Designing a nanobody against a bacterial Fe-S hydro-lyase

The target is the Fe-S hydro-lyase tartrate dehydratase beta-type catalytic domain-containing protein of an Actinomycetota bacterium.

Target sequence: MKKLKLAADKDIRSLTAGEWIELDGELIVMRDAAHKRLFSSSDPASELPISLKEKIIFYAGPTSGFVNGKGVIGPTTSARMDRYVEPMLKLGVKGFLGKGPRGKQLNRLMADNKAVYFVTAGGAAALLSKYVKEVKVLAYEDLGPEAVLSVCVEGFPAMVATDSQGRSIFEISSS

Starting nanobody, numbered sequentially along its chain: QVQLQESGGGLVQAGGSLRLSCAASGNITFTEFAGWYRQAPGKEREFVAAILFFGSTQYADSVKGRFTISRDNAKNTVYLQMNSLKPEDTAVYYCASNNLRYWGQGTQVTVSS

Here is the predicted structure of the unmutated complex.
């Protein structure tokens, strides 16, 4: 199995749709309300206390069992954030992790920006929690479960859903 | 050498059910990924359903709630249970293995109105 070290390995462009990988490093957890607030600000590039350049956005949030940096982070339906993909790419985001098919524009956006969409290999939040090693609140703490989080993962299983050439497990183009 | 073999297609009336099977042989397994795709006449091949390493399932919106993908690793076989079939489900159905490199020959499903 191919291991991608997010902090040290920037060559996500070699990944191919359908490939199973393990993610090591930092994921930036954001869902609906966090995206809306970020892109309603006058300057999204300086809105957060960290740069989103070269980051991977994880469409997820804590479950009701999440307590004091220990607990479960589960993926959410990622297509609801489709409208924010292009603005995120303009901020330098290199990848997205979530669940479910996306709109057809996503494949073109991944190709045009050499970015990658991953899906989680398991759906149960409890199963995924064993790969999460540290959780920190980065911003928007008043949004509660939709606060922006930094999540450190080790061996986090994912599949390449759309690669940097726009090939997708969810949509097979004719050739 | 045929390494993925679909079966279970046929003609069925709208509202009916079919169960497709896909058996893998040789070095091909479904443990990391198994997928079902379909192609209607004059259309591109489209995603139907997938089952991933830890049992996560993914469905196209058009089949969600009607189709169920499952896997039997001991038999190296993936299944697609298709319920409440509609004429729009008429297509050749293909199974695919890891990273979409291996594909079956396809099985025809025809849903009459």
């Amino acid at each position: 199995m191919k291991k991608l070290k997010l902090a040290a390995d920037k060559d996500i462009r070699s990944l191919t749709a359908g490939e199973w990988i393990e993610l090591d490093g930092e994921l930036i957890v954001m869902r609906d309300a966090a995206h809306k607030r970020l892109f309603s600000s006058s300057d999204p590039a300086s809105e957060l206390p960290i740069s989103l350049k070269e980051k991977i956005i994880f469409y997820a949030g804590p479950t009701s069992g999440f307590v004091n940096g220990k607990g479960v982070i589960g993926p959410t339906t990622s297509a609801r954030m489709d409208r924010y993909v292009e603005p995120m790419l303009k901020l330098g985001v290199k990848g997205f992790l979530g669940k479910g098919p996306r709109g057809k524009q996503l494949n073109r956006l991944m190709a045009d920006n050499k970015a990658v969409y991953f899906v989680t290999a398991g759906g149960a939040a409890a199963l995924l929690s064993k790969y999460v090693k540290e959780v920190k609140v980065l911003a928007y703490e008043d949004l509660g479960p939709e606060a922006v989080l930094s999540v450190c993962v080790e061996g986090f299983p994912a599949m390449v859903a759309t690669d940097s050439q726009g090939r997708s497990i969810f949509e097979i183009s004719s050739s | 050498q045929v390494q993925l073999q679909e079966s279970g297609g046929g003609l069925v009336q709208a509202g009916g059910s079919l169960r497709l099977s896909c058996a893998a042989s040789g070095n091909i397994t479904f443990t990391e990924f198994a997928g079902w795709y379909r192609q209607a006449p004059g259309k591109e091949r489209e995603f139907v359903a997938a089952i991933l390493f830890f049992g996560s399932t993914q469905y196209a919106d058009s089949v969600k709630g009607r189709f169920t993908i499952s896997r039997d690793n001991a038999k190296n076989t993936v299944y697609l249970q298709m319920n409440s079939l509609k004429p729009e489900d008429t297509a050749v159905y293909y199974c695919a293995s890891n990273n979409l490199r291996y594909w079956g020959q396809g099985t025809q499903v025809t849903v009459s109105s």

Every structure and effect described here comes from computer prediction, and none was measured in a binding experiment.

What does Phe54Pro + Gln58Glu do to the starting nanobody? The modelled interaction gets stronger. The starting design has no reliable placement on the target, but now, in CDR2, the binder's Pro54 rests against target Leu127 and its Glu58 hydrogen-bonds to the backbone of target Gly100. Proline may stiffen the loop, and a carboxylate is a good acceptor for a backbone NH. Both edits enter the working design.

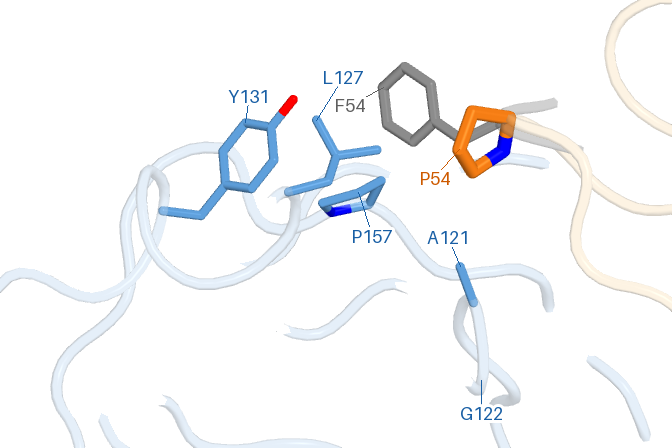
Phe54Pro near target Ala121, Leu127 and Tyr131, with the old side chain in gray, the new one in orange and target residues in blue. Only one of the repeated predictions is pictured each time, with dashes for its possible hydrogen bonds; the text follows the consensus of the predictions, so the two can differ.

How does the working design respond to Leu52Pro + Pro54Gly? Its predicted interaction becomes much weaker. The binder's Leu52 had lain against target Met159, and its Pro54 against Leu127, and the variant no longer docks convincingly. Reshaping CDR2 at two hydrophobic contacts probably costs too much, so neither edit stays.

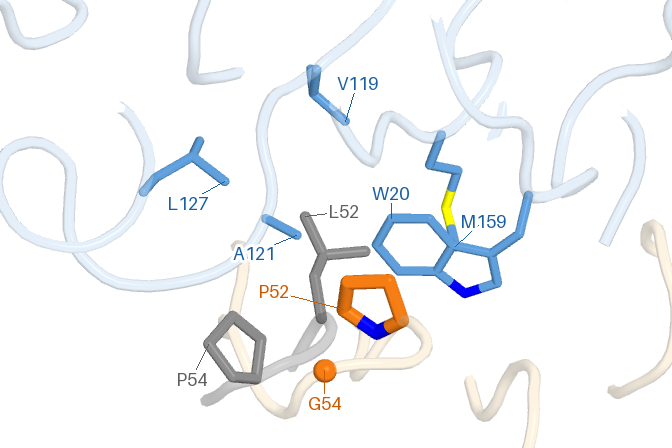
Leu52Pro + Pro54Gly beside target Trp20, Leu127 and Met159.

What happens with Phe33Lys + Leu100Val? A far weaker modelled interaction rules this pair out. The binder's Phe33, in CDR1, had covered target Met159, while Leu100, in CDR3, met target Ile172. Lysine brings a charge to a greasy surface and valine has less reach, and either could explain why no dependable binding position remains.

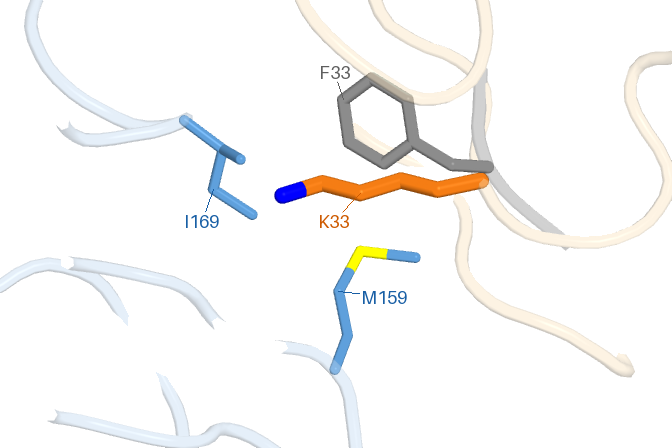
Phe33Lys near target Met159 and Ile169, with the variant superimposed on the earlier design's pose.

What comes of Glu32Asp + Phe53Gly? The modelled interaction stays about the same. Both original side chains leaned on target Trp20, whereas Asp32 only grazes target Met159 and Gly53 only brushes Trp20. The binder's Leu52 picks up target Val119, while Pro54 leaves Leu127. The ring at position 53 appears dispensable, but the working design is left as it is.

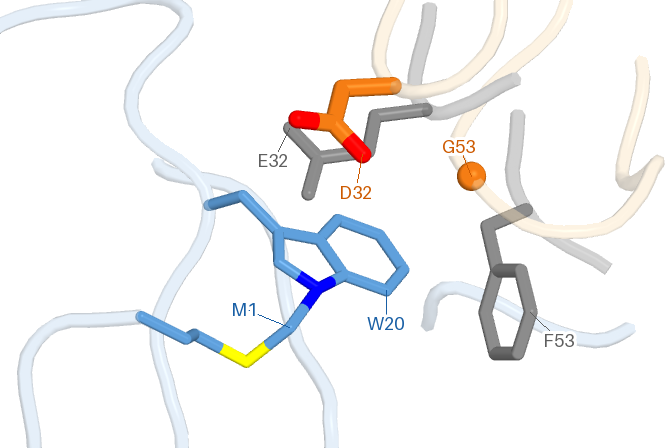
Phe53Gly + Glu32Asp beside target Met1 and Trp20.

Where does Phe53Tyr + Glu58Gln lead? The predicted interaction gets weaker, and the pair is dropped. Phe53 had touched target Trp20 and Glu58 had bonded to the backbone of target Gly100, but the variant's placement is uncertain. Returning to neutral glutamine may remove a useful charge, although tyrosine's added hydroxyl could also be responsible.

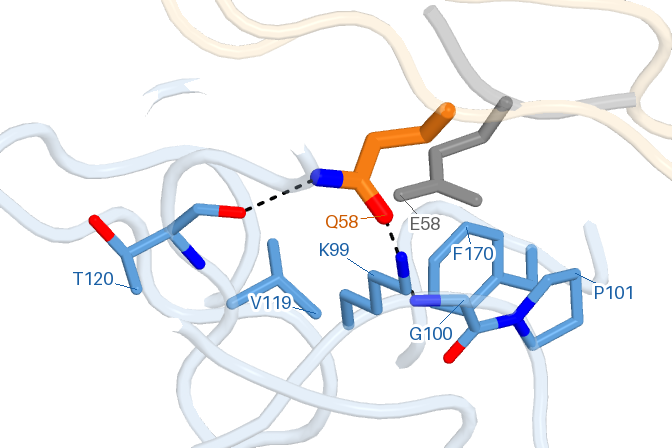
Glu58Gln near target Lys99, Gly100, Pro101 and Phe170.

How does Glu58Met + Asn99Trp fare? In the model, the interaction weakens sharply. Methionine cannot reproduce the polar bond from Glu58 to target Gly100, and tryptophan may be too bulky where the binder's Asn99, in CDR3, sat against target Gly18. The variant finds no clear seat on the target and is set aside.

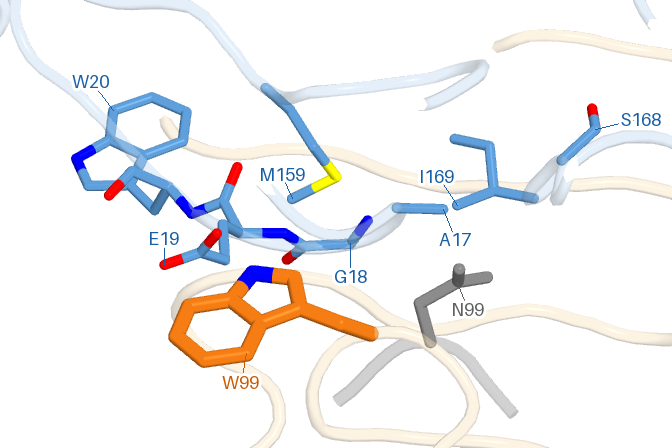
Asn99Trp near target Gly18, Glu19 and Trp20, with the variant overlaid on the earlier design's pose.

What is the effect of Phe53Gly + Asn99Lys? It strengthens the modelled interaction. The binder's Lys99 keeps the contact with target Gly18 and extends to Glu19, whose negative charge may suit it. Gly53 merely skims the surface that Phe53 leaned on, Leu52 gains target Val119 and Ala121, and Pro54 moves from Leu127 to Trp20. Since Phe53Gly appeared earlier in a neutral pair, lysine is a plausible but unproven source of the gain. Both edits are carried forward.

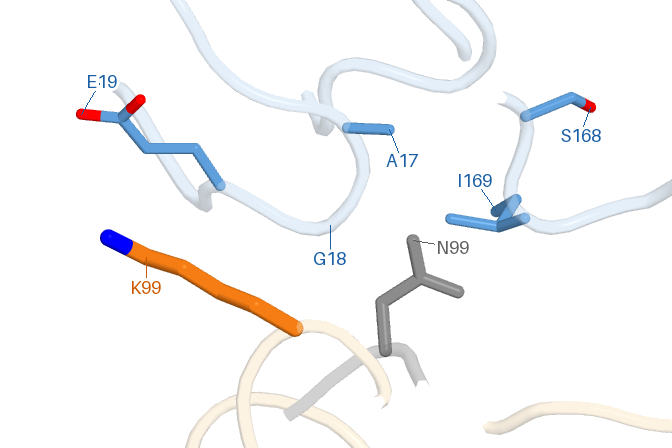
Asn99Lys beside target Gly18, Glu19 and Ile169.

What follows from Glu32Ile + Ser56Val? The computed interaction is much weaker, and the working design stands. Glu32 had rested on target Trp20, while Ser56, in CDR2, touched target Ala121 and hydrogen-bonded to the backbone of Thr120, Gly122 and Gly123. Two polar side chains become hydrophobic at once, and without a trustworthy pose the contacts cannot say which matters.

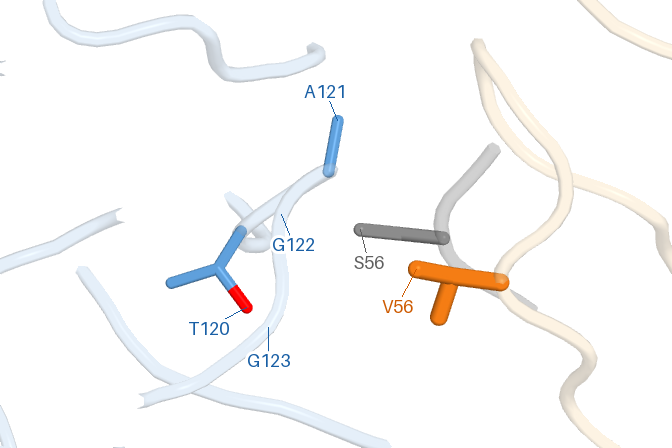
Ser56Val beside target Thr120, Ala121, Gly122 and Gly123.

What do the charge-preserving edits Glu58Asp + Lys99Arg do? They make the modelled interaction weaker and are not kept. Asp58 retains the bond to target Gly100 and the contact with Phe170, and Arg99 meets target Gly18 and Glu19 as lysine did. However, the binder's Leu52 loses target Val119 and Ala121. Side-chain length and shape may matter as well as charge, though the contacts explain little.

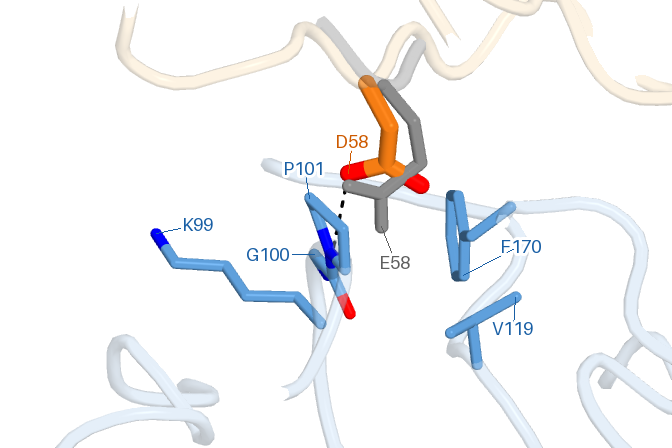
Glu58Asp near target Gly100, Pro101 and Phe170.

What does Thr31Gly + Ser56Val + Asn98Glu bring? The modelled interaction gets much stronger, and all three edits join the working design. Val56 replaces serine's hydrogen bonds with close packing against target Ala121, Gly122 and Gly123, a stretch whose minimal side chains leave room for it. Gly31 gives up threonine's faint touch on target Trp20, and Glu98 just reaches target Gly18, where asparagine had no steady contact.

Elsewhere, the binder's Lys99 gains a backbone-to-backbone hydrogen bond with target Gly18. Glu58 takes over target Pro101 from framework Phe47, and Leu52 lets go of target Val119 and Ala121. No single edit can claim the gain, but Val56 is evidently acceptable here, which casts suspicion on Glu32Ile in the earlier pair.

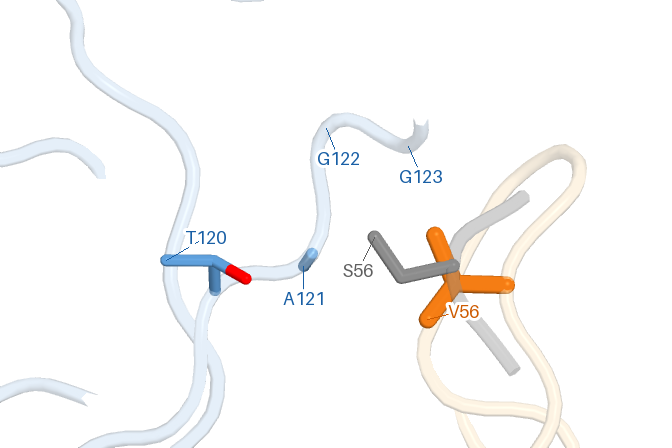
Ser56Val against the target segment from Thr120 to Gly123.

How does Leu52Ile + Pro54Arg compare? The predicted interaction is weaker, so it is passed over. Ile52 adds target Ala121 to leucine's Met159 contact. Where proline made only glancing contact, Arg54 lies against target Trp20 and Gly122 and forms a backbone hydrogen bond with Ala121. Yet the binder's Lys99 loses its bond to Gly18, and Glu58 trades Pro101 for its former bond to Gly100. Local gains may come at the expense of the overall fit.

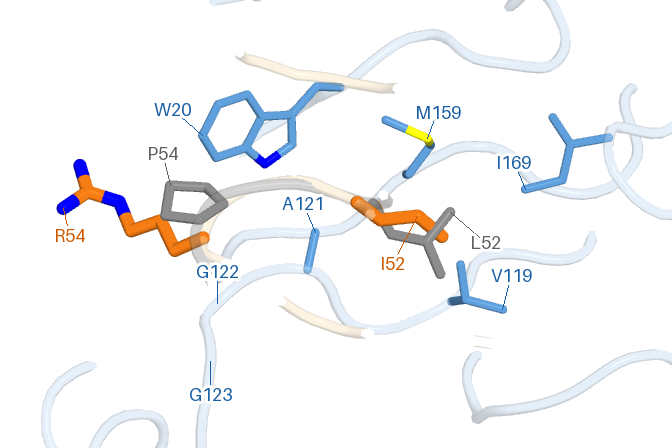
Pro54Arg + Leu52Ile near target Trp20, Ala121, Gly122 and Met159.

What about Phe33Tyr + Leu52Val? The modelled interaction falls off steeply, and both edits are discarded. Tyr33 meets target Met159 and Ile169 just as phenylalanine did, Val52 keeps Met159 and adds Val119, and Glu58 again swaps Pro101 for Gly100. These small shifts hardly explain so large a loss. A hydroxyl in a hydrophobic patch, or a poorer fit by the shorter valine, may contribute.

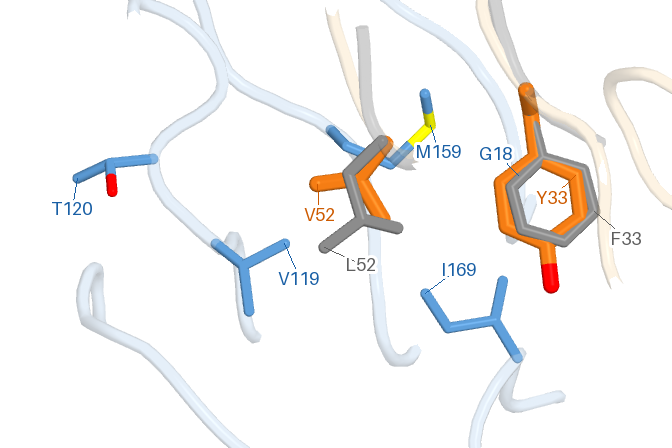
Leu52Val + Phe33Tyr beside target Val119, Met159 and Ile169.

What results from Phe33Lys + Val56Ile + Leu100Thr? The variant has a far weaker predicted interaction and goes no further. The binder's Phe33 and Leu100 had both pressed on target Ile169, with Phe33 also covering Met159, and now no stable pose emerges. Polar replacements probably suit that surface badly, and isoleucine might crowd the Ala121 to Gly123 stretch where valine sat.

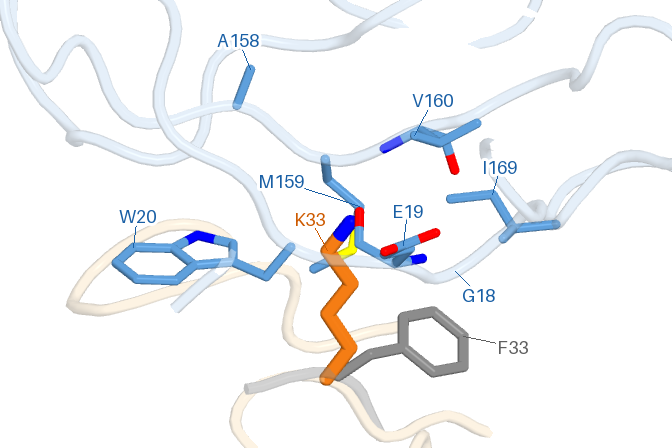
Phe33Lys near target Met159 and Ile169, with the variant placed on the earlier design's pose.

How does Glu32Tyr + Leu52Val + Pro54Phe turn out? The modelled interaction gets much weaker. Tyr32 adds target Met1 to the Trp20 contact, and Val52 adds Ala121 to Met159. Phe54 reaches target Trp20 and Leu127 and makes a backbone bond with Ala121, while Glu58 leaves Pro101 for Gly100. The extra contacts do not account for the loss, which may reflect a less favorable CDR2 shape. The working design is unchanged.

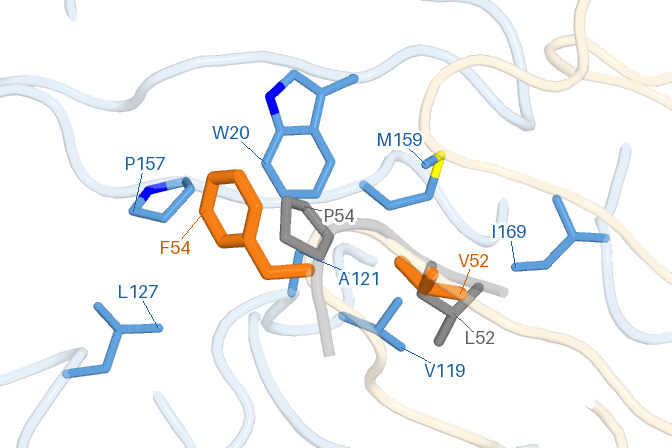
Pro54Phe + Leu52Val near target Trp20, Ala121, Leu127 and Met159.

What does Leu52Pro + Val56Met change? It greatly weakens the predicted interaction and is not adopted. Pro52 still touches target Met159 and adds Val119. The longer Met56 spreads over target Trp20, Val119, Thr120 and Ala121 but abandons Gly122 and Gly123. Glu58 once more exchanges Pro101 for Gly100, a shift that so far accompanies weaker predictions and suggests that CDR2 is seated differently.

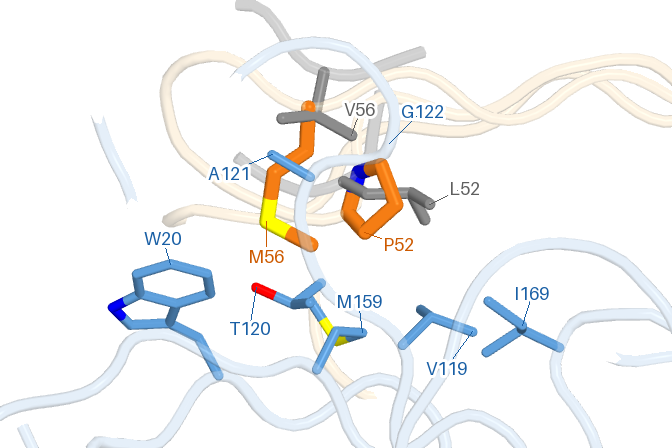
Val56Met + Leu52Pro among target Trp20, Val119, Ala121 and Met159.

What happens under Glu32Leu + Gly53Tyr? The interaction is predicted to be much weaker, so neither edit survives. Glu32 had lain on target Trp20, with Gly53 lightly touching Trp20, Ala121 and Met159, and the variant cannot be placed with confidence. Leucine removes a charge and tyrosine adds bulk beside the same tryptophan, and either may disturb the fit.

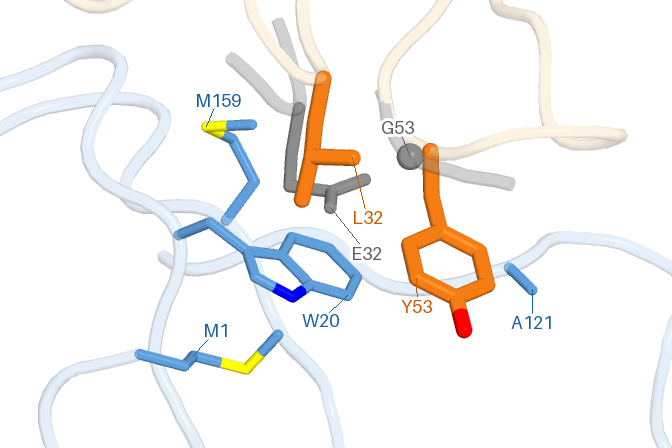
Gly53Tyr + Glu32Leu near target Trp20, Ala121 and Met159.

And what does Glu32Tyr + Glu58His do? The modelled interaction becomes far weaker, and the working design is retained. One glutamate had met target Trp20 and the other target Pro101 and Phe170. With rings in their place, no credible pose is found. Lost negative charge or altered shape could be the cause.

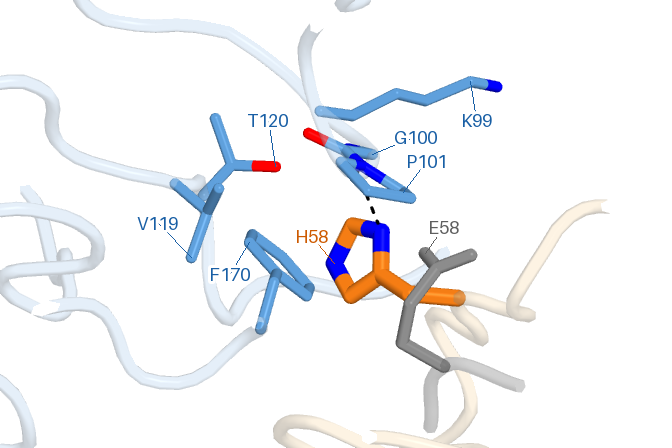
Glu58His near target Gly100, Pro101 and Phe170.

The best design overall carries Thr31Gly + Phe53Gly + Phe54Pro + Ser56Val + Gln58Glu + Asn98Glu + Asn99Lys. Its modelled interaction is much stronger than that of the starting nanobody, and its interface is predicted with confidence.

Final sequence: QVQLQESGGGLVQAGGSLRLSCAASGNITFGEFAGWYRQAPGKEREFVAAILGPGVTEYADSVKGRFTISRDNAKNTVYLQMNSLKPEDTAVYYCASEKLRYWGQGTQVTVSS

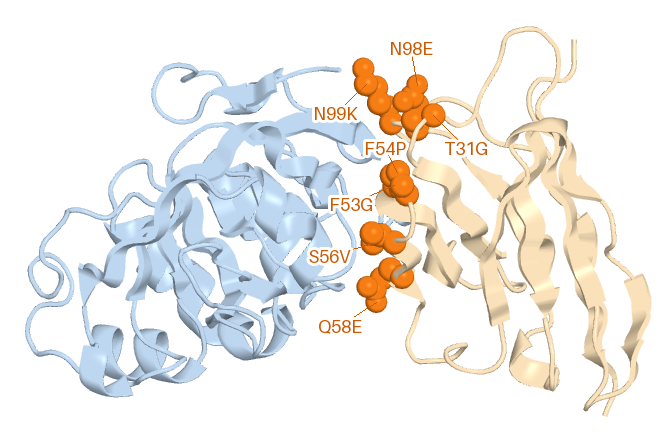
The whole final complex, with the target in pale blue, the binder in pale orange and side chains that differ from the start as orange spheres.

For this target, the predictions favor a hydrophobic core. The binder's Phe33 and Leu52 cover target Met159, and its Phe33 and Leu100 cover Ile169. The framework contributes too, with Tyr37 bonding to the backbone of target Ile169 and touching Ile169 and Ile172, Phe47 meeting Phe170, and Trp103 meeting Ile172.

Around that core, the predictions favor compact valine at binder position 56 against target Ala121 to Gly123, with glycine and proline at 53 and 54. They also favor glutamate at 32 beside target Trp20, glutamate at 58 against Pro101 and Phe170, and lysine at 99 beside Thr16 and Glu19, its backbone bonded to Gly18.

They argue against replacing Leu52, adding polarity at 33, shortening Leu100, enlarging Val56, putting large hydrophobic residues at 32 or exchanging Glu58. Because every variant combines edits, these preferences are inferences, and extra contacts alone are a poor guide to a stronger predicted interaction.